# Mutating a nanobody against UPF0235 protein F4X72_07225

The target is UPF0235 protein F4X72_07225, from a Dehalococcoidia bacterium.

Target sequence: MPTATIEILVQPKASRDRVVTQGGAIKVYVTAVPEKGRANKAVVEVVVRRLGVPKGTVSIVSGERSRMKLLAIEGLSEVEVRRRLGE

Starting nanobody, numbered sequentially rather than by an antibody scheme: QVQLQESGGGLVQPGGSLRLSCAASGFTINDYSLRWYRQAPGEEREFVAFIFLNSDITNYADSVKGRFTISRDNGKNTLYLQMNSLKPEDTAVYFCVARNEYNNVSWGQGTQVTVSS

Predicted structure:
């Protein structure tokens, strides 16, 4: 099964949750604060909802303490992920 | 002050190898995700290879998997692209690109790779 590896840029403490693509970058906005893993949990939940994939298929594989994070998304190719994000 | 400079391009026969270098100044590459792109005349820039921050995590375009290897040498502050089994369709200007967590993006000027048919 394919697994996509996607770099994202995270903005915590945003006014609303959203995912946008901008100049090739995938930006994930979350309302959660960047404390005690709350922003990281929110990032996974927002991406799960936006892509319409099962909750357990999205994980942060690197960059847990950084605004730049690498996600693994099981069951999708990178092309399919970007297509669902409107690229 | 942030600068990327590619080198190592040139003319090579099909089946040959080249190693591209991308030397960074004004920042440490550890804090950046690093990529190679290429652009052939009249075409859009095409993703080639990616290495995530200071990690072992890499990714490649399908067209170059098994032939190209991205790597970094933090001591020399330099990104590399080892290109093996070169084909005429690999002919392009190759660019290195660095991106940090604040979405600051720097591009090199590019280095020409020509694979003769």
């Amino acid at each position: 099964m394919p697994t996509a590896t996607i770099e994202i840029l995270v903005q915590p403490k945003a006014s609303r949750d959203r995912v946008v693509t901008q100049g090739g970058a995938i930006k994930v906005y979350v309302t959660a604060v960047p404390e005690k893993g709350r922003a990281n949990k929110a990032v996974v939940e927002v991406v799960v909802r936006r892509l319409g994939v099962p909750k357990g298929t999205v994980s942060i594989v690197s960059g847990e303490r950084s605004r730049m994070k690498l996600l693994a998304i099981e069951g999708l190719s990178e092309v399919e992920v970007r297509r669902r994000l409107g690229e | 002050q942030v600068q990327l400079q590619e080198s190592g391009g040139g003319l090579v026969q099909p089946g040959g190898s080249l190693r591209l270098s991308c030397a960074a100044s004004g920042f440490t590459i550890n804090d950046y995700s690093l990529r190679w792109y290429r652009q052939a005349p009249g075409e859009e820039r095409e993703f080639v290879a990616f290495i995530f921050l200071n990690s072992d995590i890499t990714n490649y375009a399908d067209s170059v998997k098994g032939r190209f290897t991205i790597s970094r040498d933090n001591g020399k502050n330099t990104l590399y692209l080892q290109m093996n089994s070169l084909k005429p369709e690999d002919t392009a200007v190759y660019f290195c690109v660095a991106r940090n967590e604040y979405n600051n993006v720097s591009w090199g000027q590019g280095t020409q790779v020509t694979v003769s048919s």

All structures and binding changes described here are computed predictions, not experimental observations.

## CDR2 and the target's strands

What do F52M, N59L and E101G together do to the nanobody's predicted affinity?

They lower it, so the starting design remains the baseline, the best design so far and the parent of the next mutant. In that design, binder F52 rests against target E7, S62, M68, K69 and L70. Binder N59 hydrogen-bonds to target E78, and binder E101, in CDR3, to target S66 and the backbone of R67.

The mutant cannot be placed reliably on the target, so its contacts are unknown. Leucine and glycine cannot make side-chain hydrogen bonds, and methionine replaces a rigid ring with a flexible chain. Any of these changes could account for the loss.

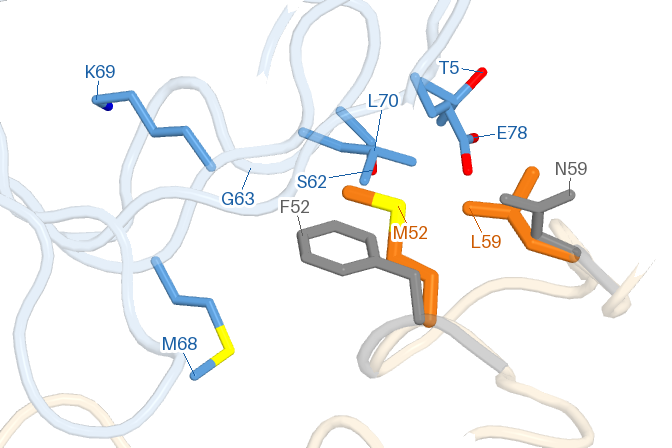
F52M and N59L laid onto the earlier pose, with old side chains in gray, new ones in orange, and target residues including T5, M68, L70 and E78 in blue. Throughout, dashed lines are the polar contacts of just the one model drawn; the text follows the consensus of the predictions, so the two can differ.

Is the modelled effect of F52Y on affinity positive, negative or null?

Negative, and F52 stays. Tyrosine keeps the ring that lies against target M68, K69 and L70 but adds a hydroxyl at its tip. No dependable pose shows where that group goes. A reasonable inference is that the site lacks either the room or a hydrogen-bonding partner for it.

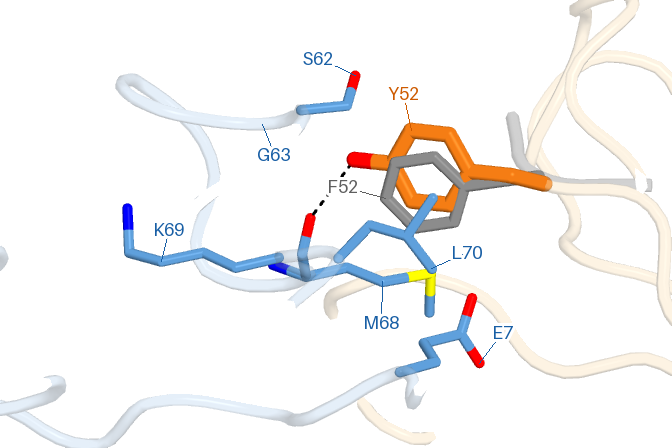
F52Y among target E7, S62, M68, K69 and L70.

Does the F50L mutant retain, exceed or fall short of the baseline's predicted binding?

It exceeds it and becomes the baseline. Binder F50, in CDR2, touches target E7 and L70, whereas the smaller leucine touches only L70. In CDR1, binder S33 now presses against target E7, and binder R35 gains a hydrogen bond to the target T5 backbone and a salt bridge with target E78. Meanwhile binder I57 loses its packing against target L70, and binder E101 its bond to the target R67 backbone. The benefit may come from this wider resettling more than from leucine itself.

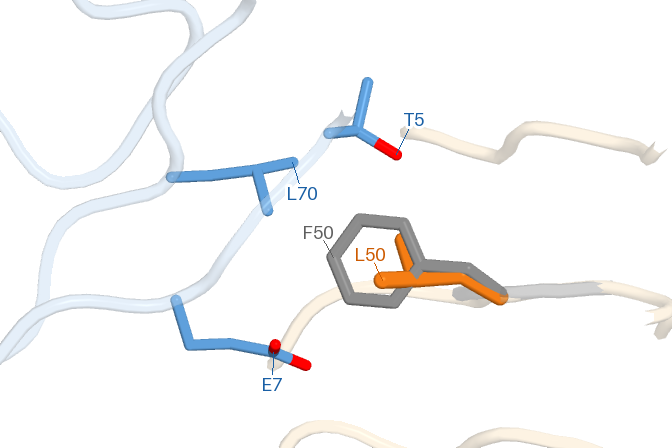
F50L beside target T5, E7 and L70, with the old binder laid onto the new pose.

Does computed binding rise after F52W and N100D?

No, it falls sharply, and neither mutation is kept. Tryptophan puts a larger ring system where binder F52 meets target S62, M68 and their neighbours. Aspartate adds a charge in CDR3, where binder N100 only grazes target L9 and M68. Crowding at position 52 is plausible, but the mutant's placement is uncertain and the two effects cannot be separated.

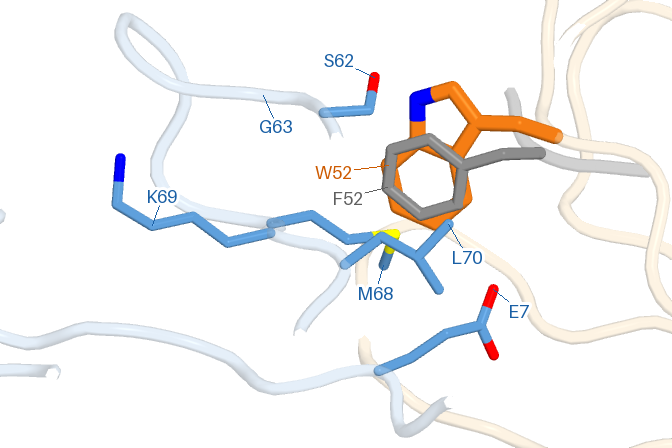
F52W with target E7, S62, M68, K69 and L70.

## CDR1 and target E7

Is S33R predicted to strengthen or weaken binding?

To weaken it greatly, so the baseline keeps serine. Binder S33 sits against target E7 and hydrogen-bonds to it. Arginine might seem a natural partner for glutamate, yet the mutant yields no convincing bound arrangement. A position close enough for serine to reach target E7 probably leaves too little space for so long a side chain, whatever its charge.

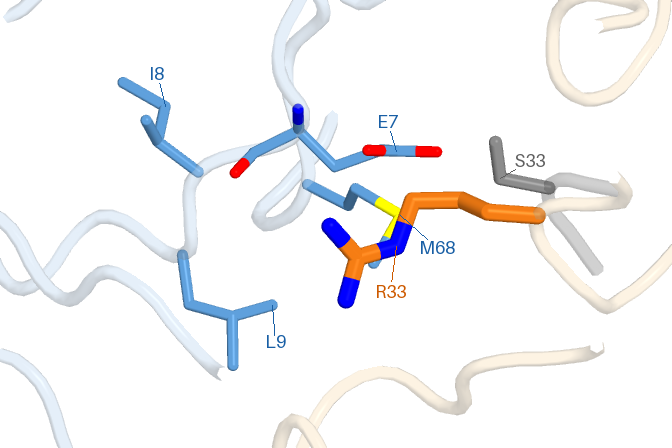
S33R laid onto the earlier pose, near target E7, I8, L9 and M68.

What is the predicted verdict on S33T, F52L and I57V?

Strongly detrimental, and all three are dropped. Threonine adds a methyl group beside the hydroxyl that bonds to target E7. Leucine removes the ring lying against target M68 and L70, and valine shortens binder I57, which here only brushes target V61, S62 and L70. Each mutation looks mild, but together they leave no trustworthy pose, and the blame cannot be assigned.

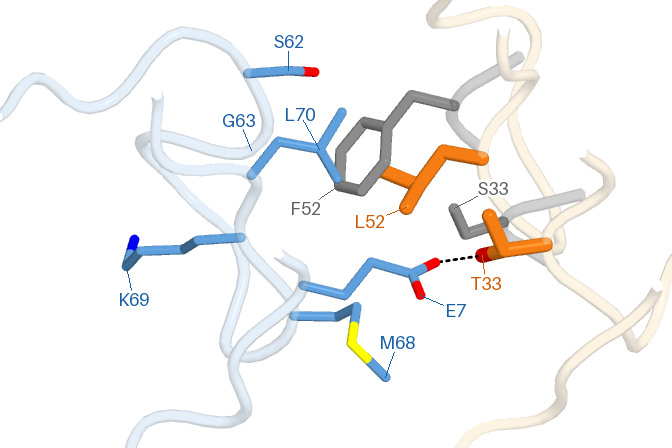
F52L and S33T with target E7, S62, M68 and L70.

## CDR3 and the neighbouring loops

What does combining L50F, N59T and N103D do to expected affinity?

It raises it, and this mutant is the new baseline. Binder N103, in CDR3, lies against target L9 and A25. Aspartate keeps the L9 contact, gives up packing on A25 and forms a salt bridge with target K27. Binder N59, which in the L50 design both touches and hydrogen-bonds to target T5, becomes a threonine that keeps only the packing.

Restored F50 again meets target E7 as well as L70. Binder I57 regains target L70 and binder E101 regains the target R67 backbone, while the extra contacts that binder S33 and R35 made in the L50 design disappear. The new charge pair is an attractive explanation for the gain, but no mutant isolates it.

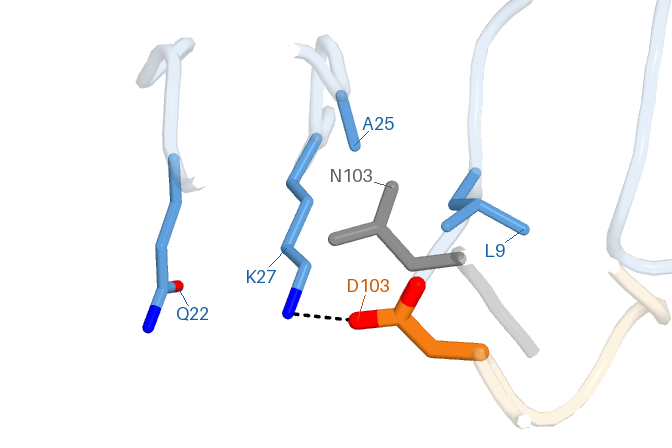
N103D with target L9, Q22, A25 and K27.

Do S33T, R35K and E101Y have a positive, negative or null effect on computed affinity?

A large negative one, leaving the baseline unchanged. All three mutations alter polar contacts: binder S33 hydrogen-bonds to target E7, binder R35 forms a salt bridge with it, and binder E101 bonds to the target loop at S66 and R67. Lysine keeps the charge but lacks arginine's broad hydrogen-bonding group, and tyrosine replaces a carboxylate with a bulky ring. These contacts may need precise geometry, though no reliable structure shows which ones fail.

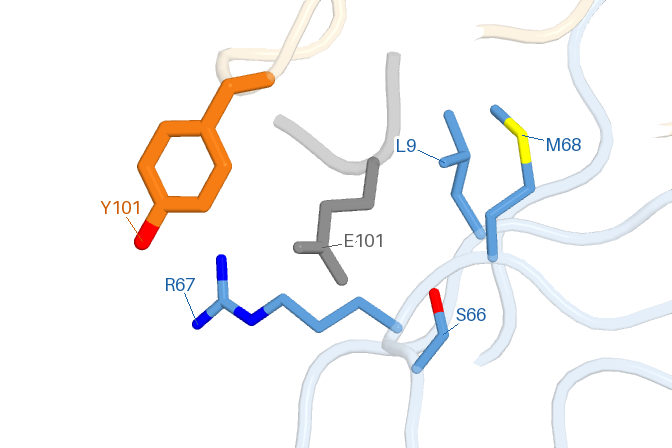
E101Y laid onto the earlier pose, by target L9, S66, R67 and M68.

Does the mutant with L53M and N104R match, exceed or fall short of the baseline in modelled binding?

It exceeds it, and both mutations are carried forward. Binder residue 53, in CDR2, leans on target M68 as either leucine or methionine. Binder residue 104, in CDR3, makes no lasting contact with the target before or after. Flexible methionine might fit target M68 more comfortably, or arginine might act indirectly, but the contacts do not explain the gain.

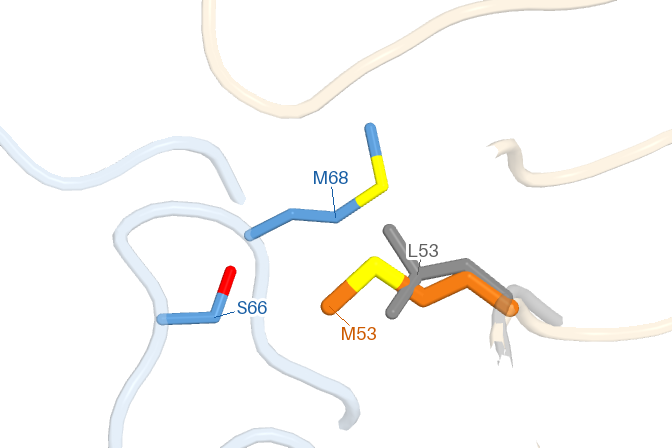
L53M next to target S66 and M68.

## Around target E7 and L70

Does predicted binding rise with S33L and F50E?

No, it drops steeply, and the baseline stands. Binder S33 hydrogen-bonds to target E7 and, in this baseline, also touches target M68. Leucine is larger and has no hydroxyl. Glutamate at position 50 replaces a ring that rests on target E7 and L70 with a negative charge, which should suit neither an acidic neighbour nor a hydrophobic one. Both explanations are inferences, since the mutant's binding mode is unresolved.

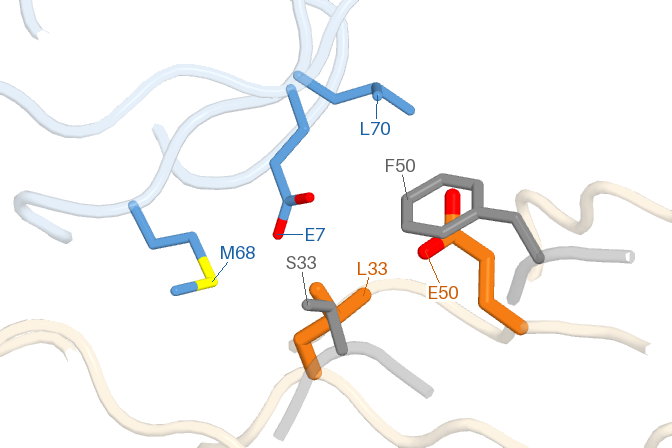
S33L and F50E with target E7, M68 and L70.

Are R35P and I57V expected to strengthen or weaken binding?

To weaken it severely, so both are discarded. Proline cannot replace the salt bridge between binder R35 and target E7, and it may also distort the nanobody's backbone. Valine has less reach than binder I57, which contacts target L70. Proline is chemically the more drastic change, but with paired mutations and no credible pose, its share is unknown.

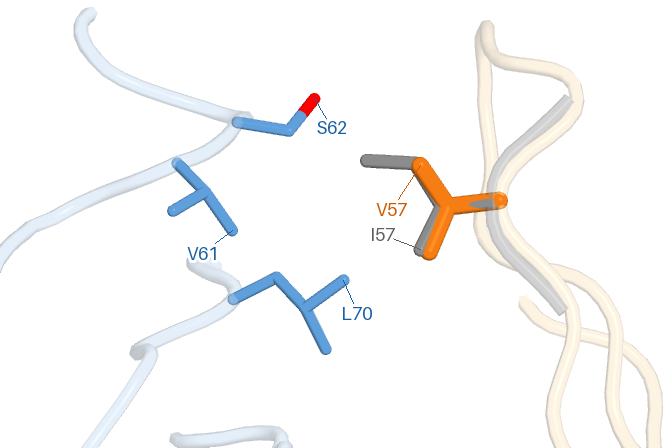
I57V laid onto the earlier pose, beside target V61, S62 and L70.

## CDR3 along target L9 and M68

What is the computed verdict on N100D alone?

Detrimental, so asparagine stays. Binder residue 100 only skims target L9 and M68 both before and after, and the contacts offer no explanation. One possibility is that a charge near those hydrophobic side chains gives up some hydration without gaining a partner.

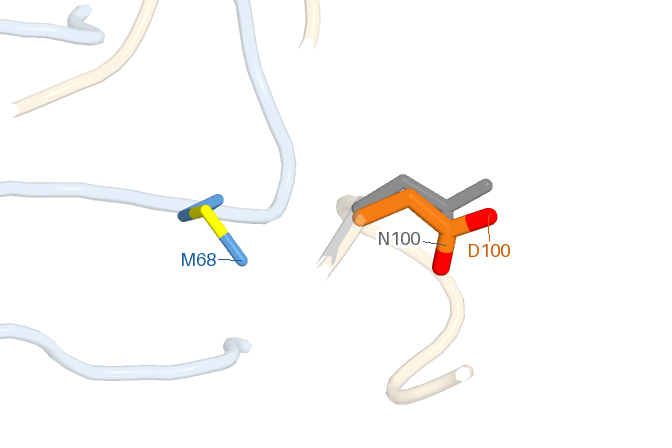
N100D near target M68.

What does D103F do to modelled affinity?

It lowers it substantially, and D103 is kept. The binder's aspartate lies against target L9 and pairs with target K27. Phenylalanine could in principle suit the leucine, but it cannot form the salt bridge, and the mutant has no well-defined pose. Since asparagine also fits here in earlier baselines, the loss may reflect added bulk as well as the missing charge.

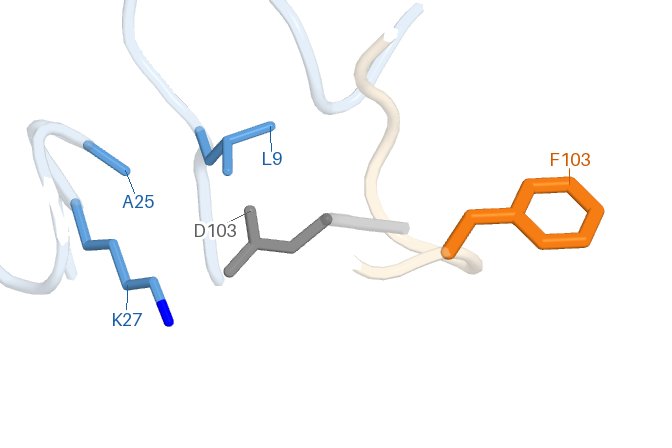
D103F laid onto the earlier pose, with target L9, A25 and K27.

Is the predicted effect of I57V with E101F positive, negative or null?

Strongly negative, and neither is adopted. Binder E101 hydrogen-bonds to target S66 and the R67 backbone while resting against target M68. Phenylalanine offers hydrophobic surface but cannot make those bonds, and valine trims the side chain that touches target L70. Losing the hold on the target loop is a plausible cause, though the new contacts are uncertain and I57V may contribute.

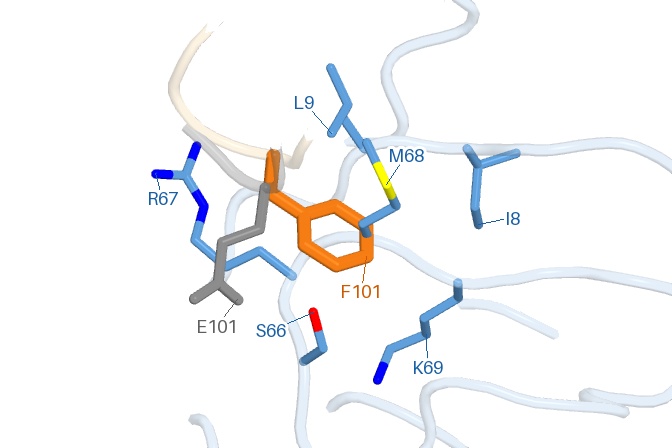
E101F laid onto the earlier pose, near target L9, S66, R67 and M68.

## CDR2 and CDR3 around target M68 and L70

With F52Q and N100Q, does expected binding match, exceed or fall short of the baseline?

It falls far short, and the baseline holds. Glutamine puts a flexible, polar side chain where the ring of binder F52 spans target E7, S62 and M68 through L70. N100Q lengthens a residue that scarcely reaches target L9 and M68. The broader contacts of F52 make it the likelier source of the loss, but there is no secure pose to check this against.

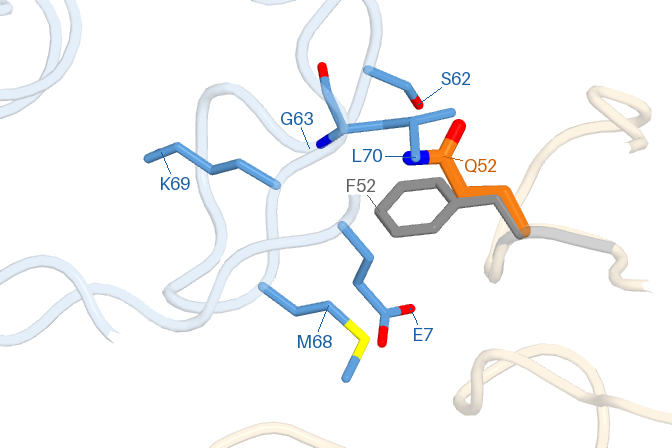
F52Q laid onto the earlier pose, among target E7, S62, M68, K69 and L70.

Does modelled binding rise after F52S and M53W?

No, it falls a long way, and both are set aside. Serine removes most of the surface that binder F52 presents to the target's strands, while tryptophan adds bulk where binder M53 meets target M68. The mutant cannot be positioned with confidence. A large ring next door apparently does not make up for the one removed, and it may do harm of its own.

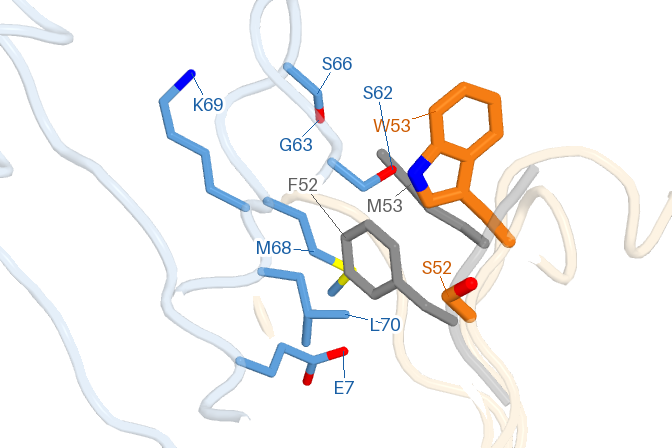
M53W and F52S laid onto the earlier pose, with target E7, S62, S66, M68 and L70.

Are F50Q, T59N and R99K predicted to strengthen or weaken binding?

To weaken it by a wide margin, so none is kept. In the baseline, binder F50 contacts target E7 and L70, binder T59 contacts target T5, and binder R99 lies against target M68. Lysine preserves the charge at 99, but that contact involves packing, so shape may matter more. Asparagine at 59 is tolerated in earlier baselines, which casts suspicion on the other two mutations, although the mutant's contacts cannot be established.

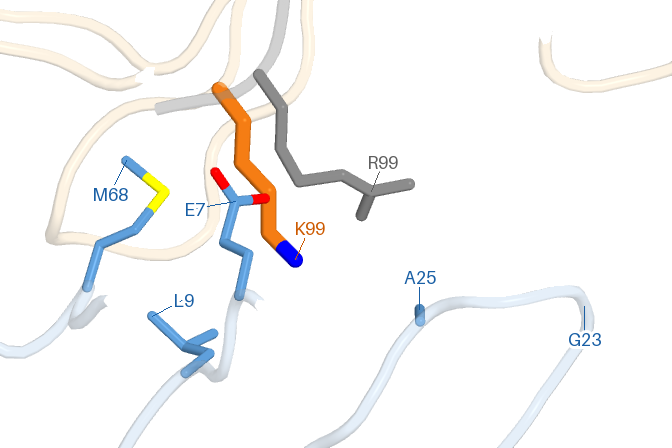
R99K with target E7, L9, G23, A25 and M68.

What is the predicted verdict on F52L by itself?

Highly detrimental, and phenylalanine remains. Leucine is hydrophobic too, yet this mutation alone leaves the nanobody without a reliable pose. Its shorter, branched side chain probably cannot reproduce the fit of a flat ring across target E7, S62, M68, K69 and L70. Together with F52Y, this suggests that neither hydrophobicity nor aromaticity is enough without the matching shape.

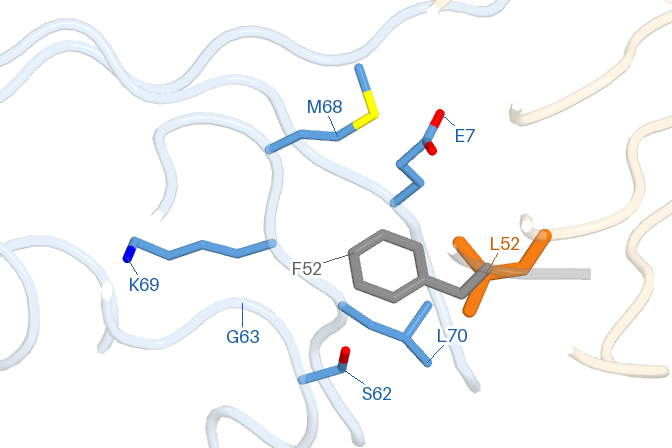
F52L among target E7, S62, M68, K69 and L70.

## The interface as a whole

The best design overall carries L53M, N59T, N103D and N104R. It is predicted to bind far better than the starting nanobody, with moderate confidence in the modelled interface.

Final sequence: QVQLQESGGGLVQPGGSLRLSCAASGFTINDYSLRWYRQAPGEEREFVAFIFMNSDITTYADSVKGRFTISRDNGKNTLYLQMNSLKPEDTAVYFCVARNEYDRVSWGQGTQVTVSS

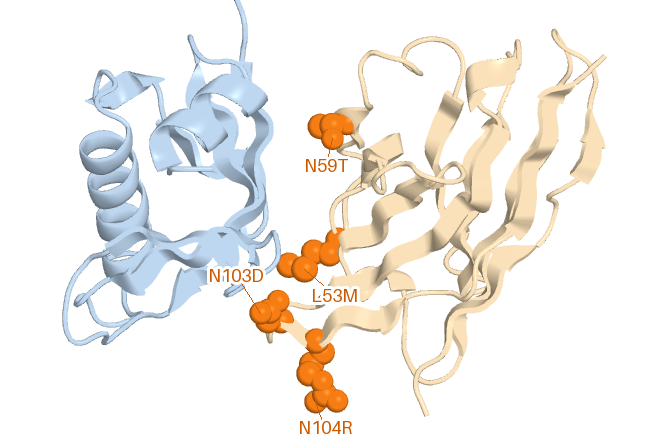
The final complex, with the target in pale blue, the binder in pale orange, and side chains that differ from the start as orange spheres.

The predictions favor a binder that covers target M68 and L70 with closely fitting hydrophobic side chains. Phenylalanine at binder position 52 is the clearest preference, supported by F50, M53, I57 and the packing of R99. Position 50 also accepts leucine, which improves predicted binding in the starting design.

Around that patch, they favor matched polar partners: a small serine at binder position 33 and arginine at 35 for target E7, glutamate at 101 for the target's S66 and R67 loop, and aspartate at 103 for target K27. Binder T59 adds packing against target T5. The four retained mutations arrive in groups, so none has an individually established benefit.

The predictions argue against replacing F52, even with a close relative, and against arginine at 33, aspartate at 100 or phenylalanine at 103. Less directly, the combined mutants argue against polar residues at 50 and against giving up R35, I57 or E101.